The target is a MarR-family DNA-binding transcriptional regulator from Pseudomonadota.

Target sequence: MERSRSNHTPQAPAPVLDDERIGHEARAVAGDHIDLKIWLRLLACSRQIEQQISQRLRARFGITLARFDYLAQLERHPGGLRMNALSRYLMVTGGNITGLTDQLAKEGLVERVDDPDDRRSWRVALTPKGRRDFAAMAAEHETWLTAMFENLGAGDKDQLFAQLGRLRMQLAQHQAALAAEPPASPAAPAMPAAAPRKPRAAASRPSSSPPPSARKAPSRRKTAP

Starting binder sequence: GDDEELRDLIEEARYRQLLNTYARAAEVFLSHAGMPDEAKALFDEVIDIADEGPASRETHRRIRRRLRAARRVLSRDPDNPYFREYRRGIRALL

Predicted complex (target, then binder):
Amino acid sequence: MERSRSNHTPQAPAPVLDDERIGHEARAVAGDHIDLKIWLRLLACSRQIEQQISQRLRARFGITLARFDYLAQLERHPGGLRMNALSRYLMVTGGNITGLTDQLAKEGLVERVDDPDDRRSWRVALTPKGRRDFAAMAAEHETWLTAMFENLGAGDKDQLFAQLGRLRMQLAQHQAALAAEPPASPAAPAMPAAAPRKPRAAASRPSSSPPPSARKAPSRRKTAP
Amino acid sequence: GDDEELRDLIEEARYRQLLNTYARAAEVFLSHAGMPDEAKALFDEVIDIADEGPASRETHRRIRRRLRAARRVLSRDPDNPYFREYRRGIRALL
């Protein structure tokens, strides 16, 4: 590798985001640690969009984002969804979803239907009233998204859409490659130090994070969801 | 330096993910029609703190304090089956 600086002229510098509300992502130029900064920006943008939708839902319809997302998942699945699928889509425990389901059923927005694939279980599906009420909210939701993206030029939107699509394809390909990879078999540390392989149910006590200790760095792995 | 910036970015990513999770969970808790007003106020604060504050350890601690307080409010009716499940959900976050 050449020691000298790159002679390539970079494209226009990436925008420098402000400040204490946005955090460390804003203080760094795009070149260093770019993959982590992209991840941070995706996390931040996703939440900023959700927060603005949540504010509008409360102001216009008196509902939470969680109720809207619940109904949106059912609209996408006309045959209904099992409770555990709804929990995974909404990132909550199954018990929390049961309470919301019961309330929506009392309001006439959802109903339980038989699961055609398992006669011992049921799915939740939108009623005709639930579909109508959701359609009204979804129409306004789209106008709010349009307003949030309005200041991006059409070319910038096309580029963003294409790049996010490429990222999704890259991530899917990477996951498939990891799933096909055989387990590592290193010669020296193949002998486990007598620790069990899998964690048990963690005793989750609320505690401050343990102090960082000097760690030896065997291979590091990202924690997959 | 570069090493310090990397540590800051990793920490910010960790807290941003936690704050996003807390905000989504609070939205679910707020969806319960019989939620006590004191708990509703605490869950509203969780969302506001998560969305307004930096993705930092201090912001994370401020949120967890509200979640613990909300859990205590829900403990005043220990036999309510929805509150029991919501307390369990809060404990899983903590």

All structures and binding effects here are model predictions, and experiments might show otherwise.

The first mutant combines R16W, E27S and S31Y in the binder's first helix. R16 rests on the target's L43. E27 forms a salt bridge with the target's R58 and hydrogen-bonds to S54 and the L65 backbone, while S31 hydrogen-bonds to T64 and lies against R67 and L100. What these mutations produce is much weaker predicted binding. The mutant cannot be placed reliably on the target. The aromatic rings may be too bulky, but their effect cannot be separated from that of E27S.

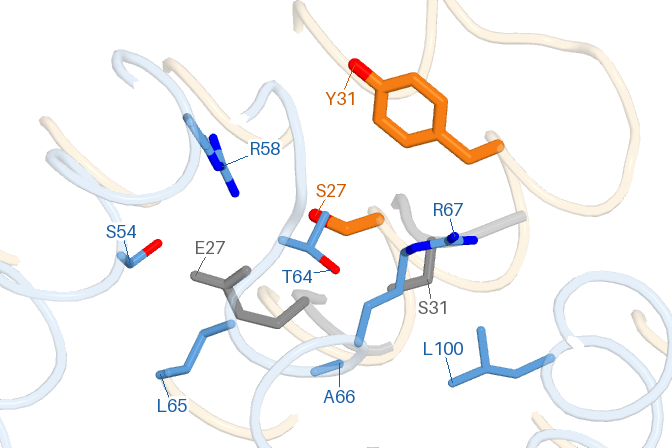
S31Y and E27S near target R58, T64 and R67, with the mutant laid onto the earlier pose (old side chains gray, new ones orange, target residues blue). In every panel, a dashed line is a polar contact in that particular model; the description keeps to bonds found in a majority of the models.

The next mutant carries E12D, A33G and E85A. Binder E12, in the first helix, touches target G23, H24 and L40 and hydrogen-bonds to the backbone of H24 and E25. The backbone of loop residue A33 bonds to target Q103, and E85, in the fourth helix, meets G95. With these applied, binding is presumably reduced. The binder moves: D12 keeps target H24 and L40 but loses G23 and E25, G33 only grazes Q103, and A85 still meets G95. Shorter reach or a looser loop could be responsible.

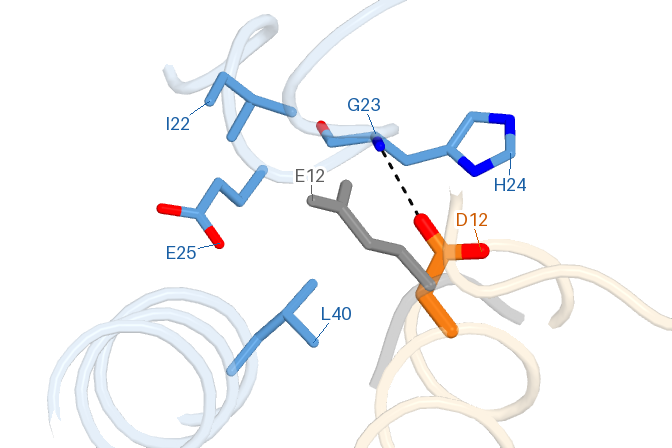
E12D beside target G23, H24, E25 and L40.

Y86F removes a hydroxyl from a fourth-helix residue that skims the target's N96, G99 and L100. According to the prediction, it makes the binder worse at holding the target. F86 settles against target N96 and binder residues 31 to 33 gain contacts, but the repositioned binder loses its hydrogen bonds from E12 to target E25 and from E27 to S54. Those losses may outweigh the gains.

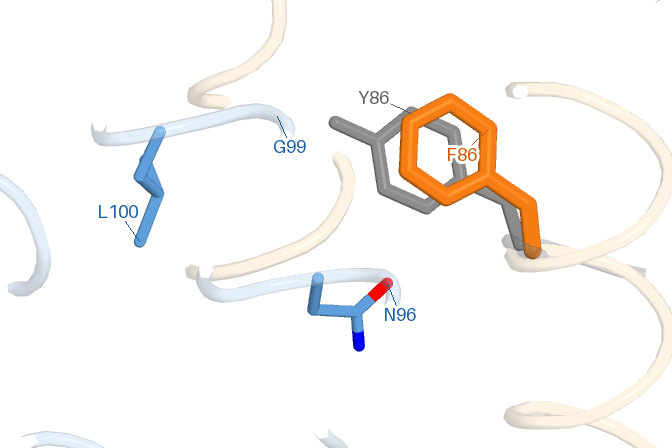
Y86F with target N96, G99 and L100.

F29V replaces a first-helix ring that brushes the target's N96. Predicted binding after this mutation is reduced. V29 makes no lasting contact with the target. So faint a lost contact explains little, and the ring may instead support the binder's own structure.

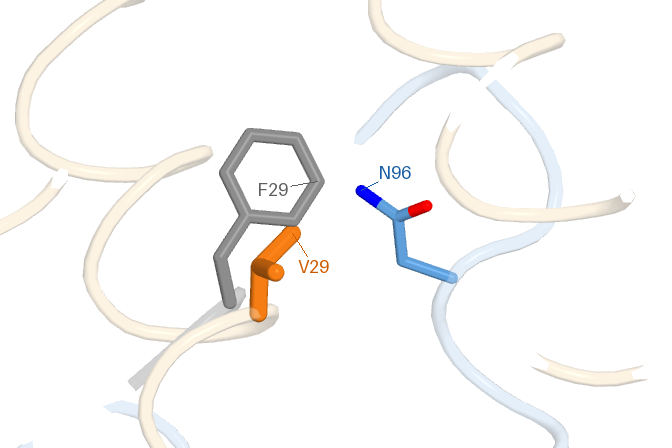
F29V near target N96.

F29T puts a small polar residue in place of the same ring beside target N96. What it produces, in the model, is weaker binding. T29 also fails to engage the target, although the binder shifts and its H32 meets target G99. Valine and threonine are both small and β-branched, so lost bulk or poorer helix formation would fit both results.

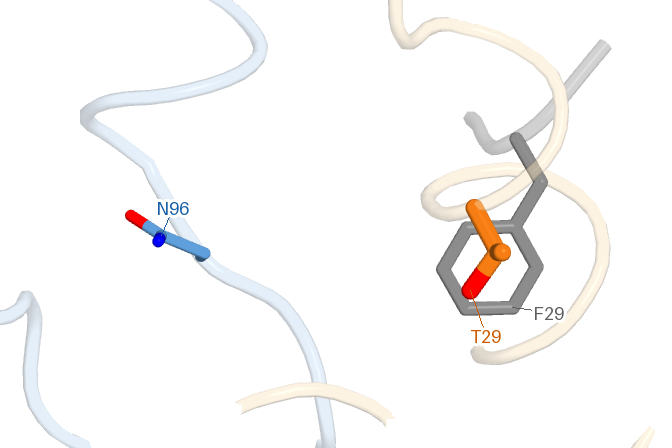
F29T near target N96.

R68E reverses a charge in the binder's third helix, at a residue with no persistent target contact. With it applied, binding is presumably maintained. E68 also stays clear of the target, which probably explains the tolerance. The mutation is not retained.

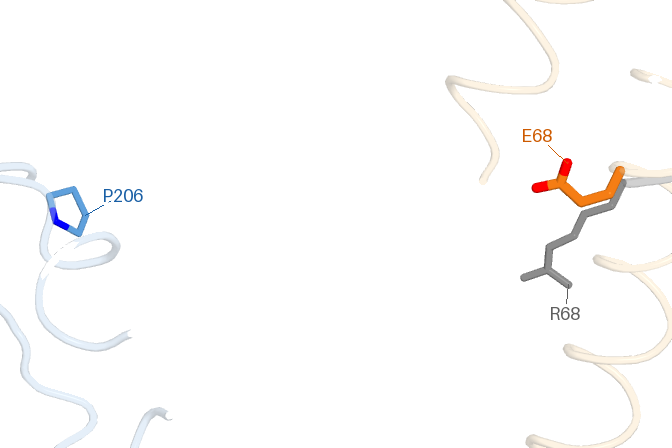
R68E with target P206.

L30P, D44N and R64S come together. Binder L30, in the first helix, lightly touches target R58 and T64; D44, in the second, forms a salt bridge with R58; and R64, in the third, lies away from the interface. According to the prediction, the trio makes the binder far worse at holding the target. No dependable complex emerges. Proline tends to break helices and asparagine lacks the charge for a salt bridge, but neither effect is isolated.

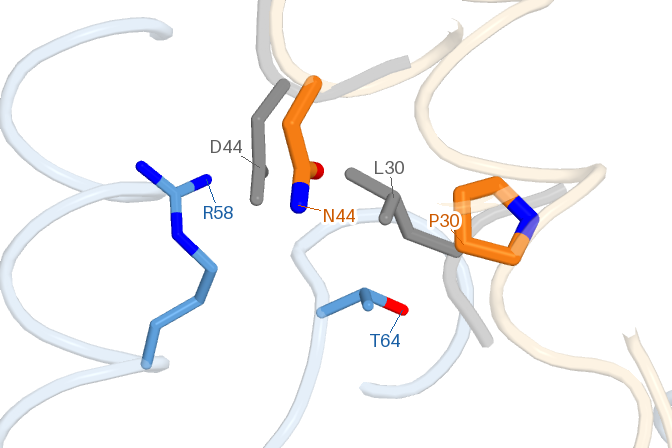
D44N and L30P near target R58 and T64.

Q17I alters a first-helix residue lying against the target's W39 and L43. Binding after Q17I is tentatively unchanged. I17 keeps both partners, as suits a hydrophobic side chain, but the binder moves and its E12 and N20 lose hydrogen bonds to the backbone of target E25 and L43, respectively. Any gain may thus be offset, and Q17 stays.

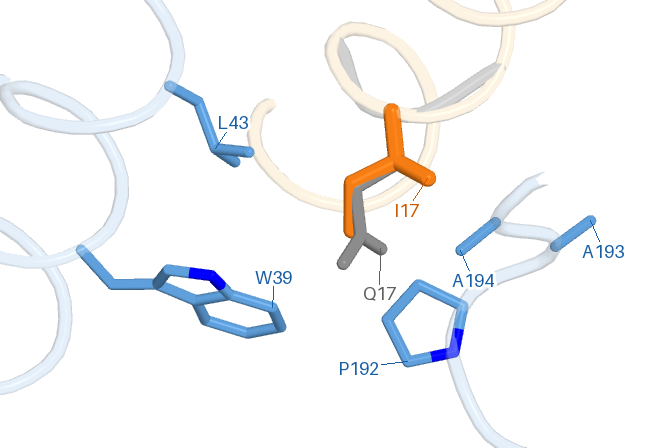
Q17I with target W39 and L43, the old binder laid onto the new pose.

E5T falls early in the first helix, where E5 touches the target's H33 and forms a salt bridge with K37, close to the like-charged D32. What it produces is weaker predicted binding. T5 merely grazes target H33, while binder H32 reaches G99 in an altered pose. The salt bridge seems worth more than any relief from repulsion.

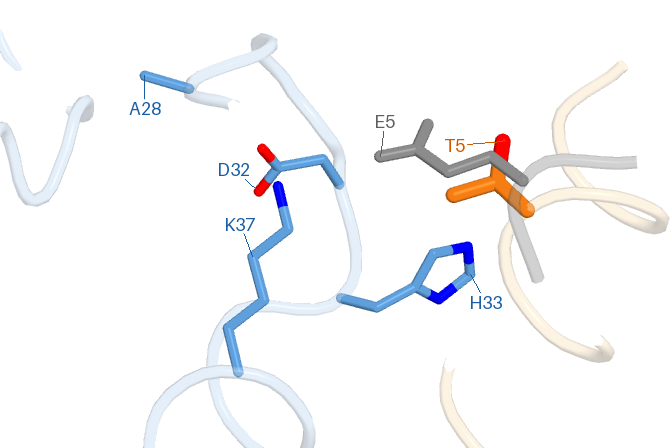
E5T with target D32, H33 and K37.

Another mutant combines Y15S, L30Q and L94M. Of the original residues, only L30 reaches the target, brushing R58 and T64; Y15 is in the first helix and L94 ends the chain. With these applied, binding is presumably much reduced. The model finds no trustworthy placement, which such slight contacts do not explain. Both mutants that replace L30 fare very poorly, hinting at a role in the binder's fold, though both carry other mutations.

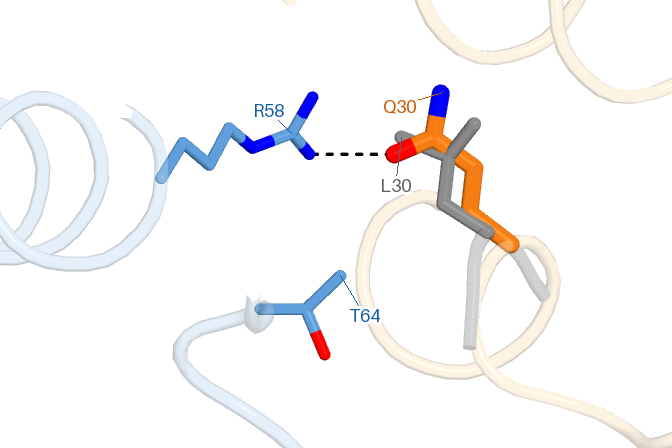
L30Q near target R58 and T64.

R24Q neutralizes the first-helix arginine that forms a salt bridge with the target's E50. According to the prediction, it makes the binder worse at holding the target. Q24 hydrogen-bonds to the same glutamate from a displaced pose, but a neutral amide apparently cannot replace the attraction between opposite charges.

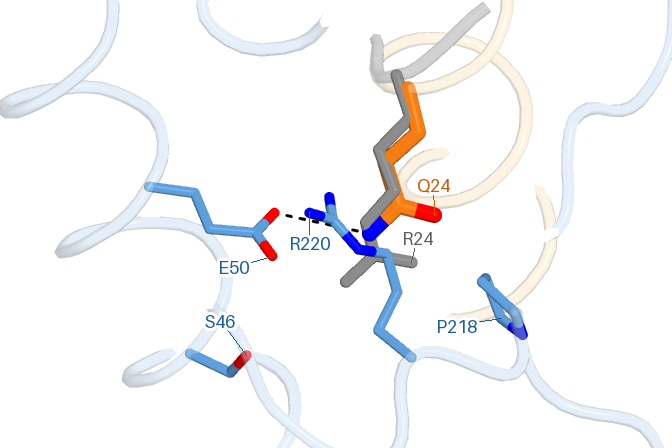
R24Q with target S46 and E50.

A33V, D44Q and L94I affect the binder's backbone bond to target Q103, its salt bridge with R58 and its non-contacting last residue, respectively. Binding after these mutations is tentatively reduced. As the binder resettles, V33 bonds backbone to backbone with target G99 and touches D102, and H32 bonds to the backbone of target L100. I94 stays clear, while Q44 scarcely reaches target R58. The lost salt bridge is a plausible cause, consistent with the mutant containing D44N, but is not tested alone.

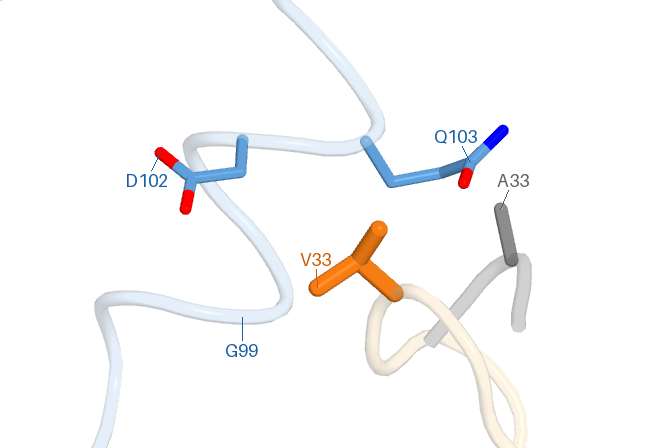
A33V with target G99, D102 and Q103, the old binder laid onto the new pose.

E27D, S31G and S56D are made together. Binder E27 engages target S54, R58 and the L65 backbone, S31 meets T64, R67 and L100, and loop residue S56 has no regular partner. What they produce is tighter predicted binding, and this mutant becomes the running best. D27 gives up target S54 and R58 but hydrogen-bonds to the backbone of both L65 and A66. G31 only skims the surface, and D56 stays clear. In the adjusted pose, binder H32 rests on target L100 and A33 bonds backbone to backbone with G99, though E12 loses its bond to E25. Smaller residues may allow closer seating, which would also fit the poor result with tyrosine at 31, but no single mutation can be credited.

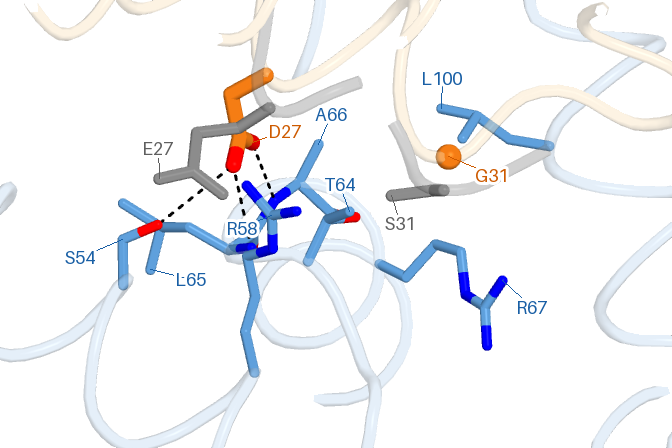
E27D and S31G with target S54, R58, T64, L65 and A66.

H32G is added to this running best. H32, in the loop after the first helix, hydrogen-bonds to the backbone of target N96 and lies against N96 and L100. With H32G applied, binding is presumably enhanced, and the mutation is carried forward. G32 only brushes target G99, L100 and Q103, but the binder shifts and its A33 now nestles against G99. Removing the ring probably lets the loop fit the target's helix more closely, and glycine's flexibility may help.

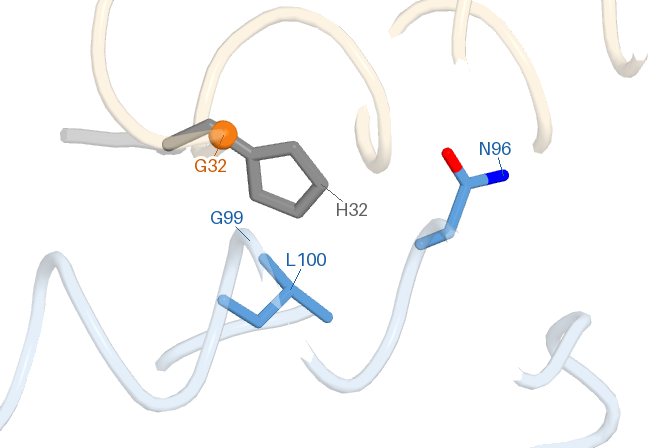
H32G with target N96, G99 and L100.

L6W, L9R and I47L are then tried on the new running best. In the first helix, L6 touches target H33, and L9 lies among H33, L36, K37 and L40; I47, in the second, grazes R47. According to the prediction, these mutations make the binder worse at holding the target. W6 adds contact with target L36 and L47 remains peripheral, but R9 loses L36 and L40 and sits near the like-charged K37. The binder moves, its A23 gaining target R47 while its E5 loses H33 and its Q17 loses W39 and L43. A positive charge on this largely hydrophobic patch is the likeliest cause, though it is not isolated.

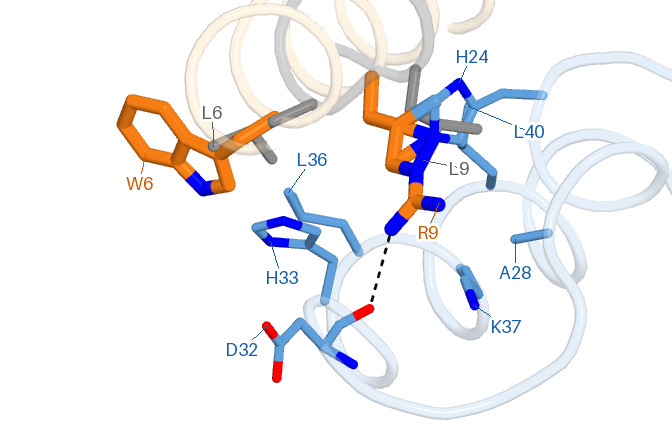
L9R and L6W with target H33, L36, K37 and L40.

The best design overall carries E27D, S31G, H32G and S56D. It is predicted to bind far better than the starting binder, with a confidently modelled interface.

Final sequence: GDDEELRDLIEEARYRQLLNTYARAADVFLGGAGMPDEAKALFDEVIDIADEGPADRETHRRIRRRLRAARRVLSRDPDNPYFREYRRGIRALL

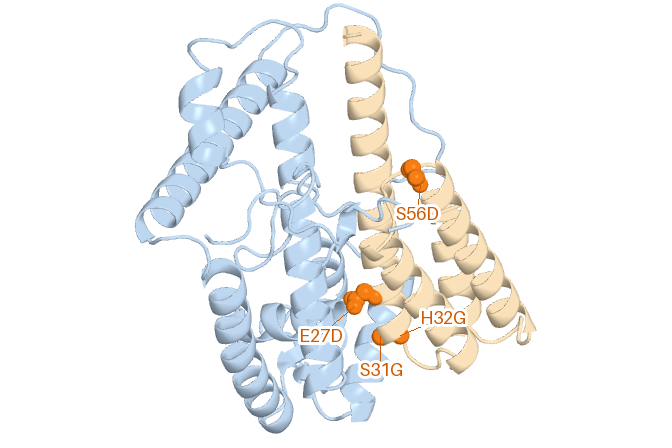
The final complex, with the target pale blue, the binder pale orange and side chains that differ from the start as orange spheres.

For this target, the predictions favor a long first helix with nonpolar surface at L6, L9 and A13, facing the target's H33, L36 and L40. Binder R16 and Q17 extend this surface to target L43 and W39, with isoleucine tolerated at 17. Complementary charges are favored alongside: binder E5 with target K37 and R24 with E50, each supported by a single mutation, and less directly D44 with R58 and D51 with R47. Around the helix's far end, the model prefers an aspartate at 27 bonding to the target's L65 and A66 backbone, followed by glycines at 31 and 32 that appear to let A33 approach target G99; only H32G is tested alone. Binder V28 and Y82 complete this side, against target V92 and D102, respectively.

The predictions argue against neutralizing binder positions 5 or 24, shrinking F29 or removing the hydroxyl of Y86. More tentatively, since the evidence comes from combined mutations, they disfavor bulk at 31, positive charge at 9, loss of charge at 44 and replacement of L30.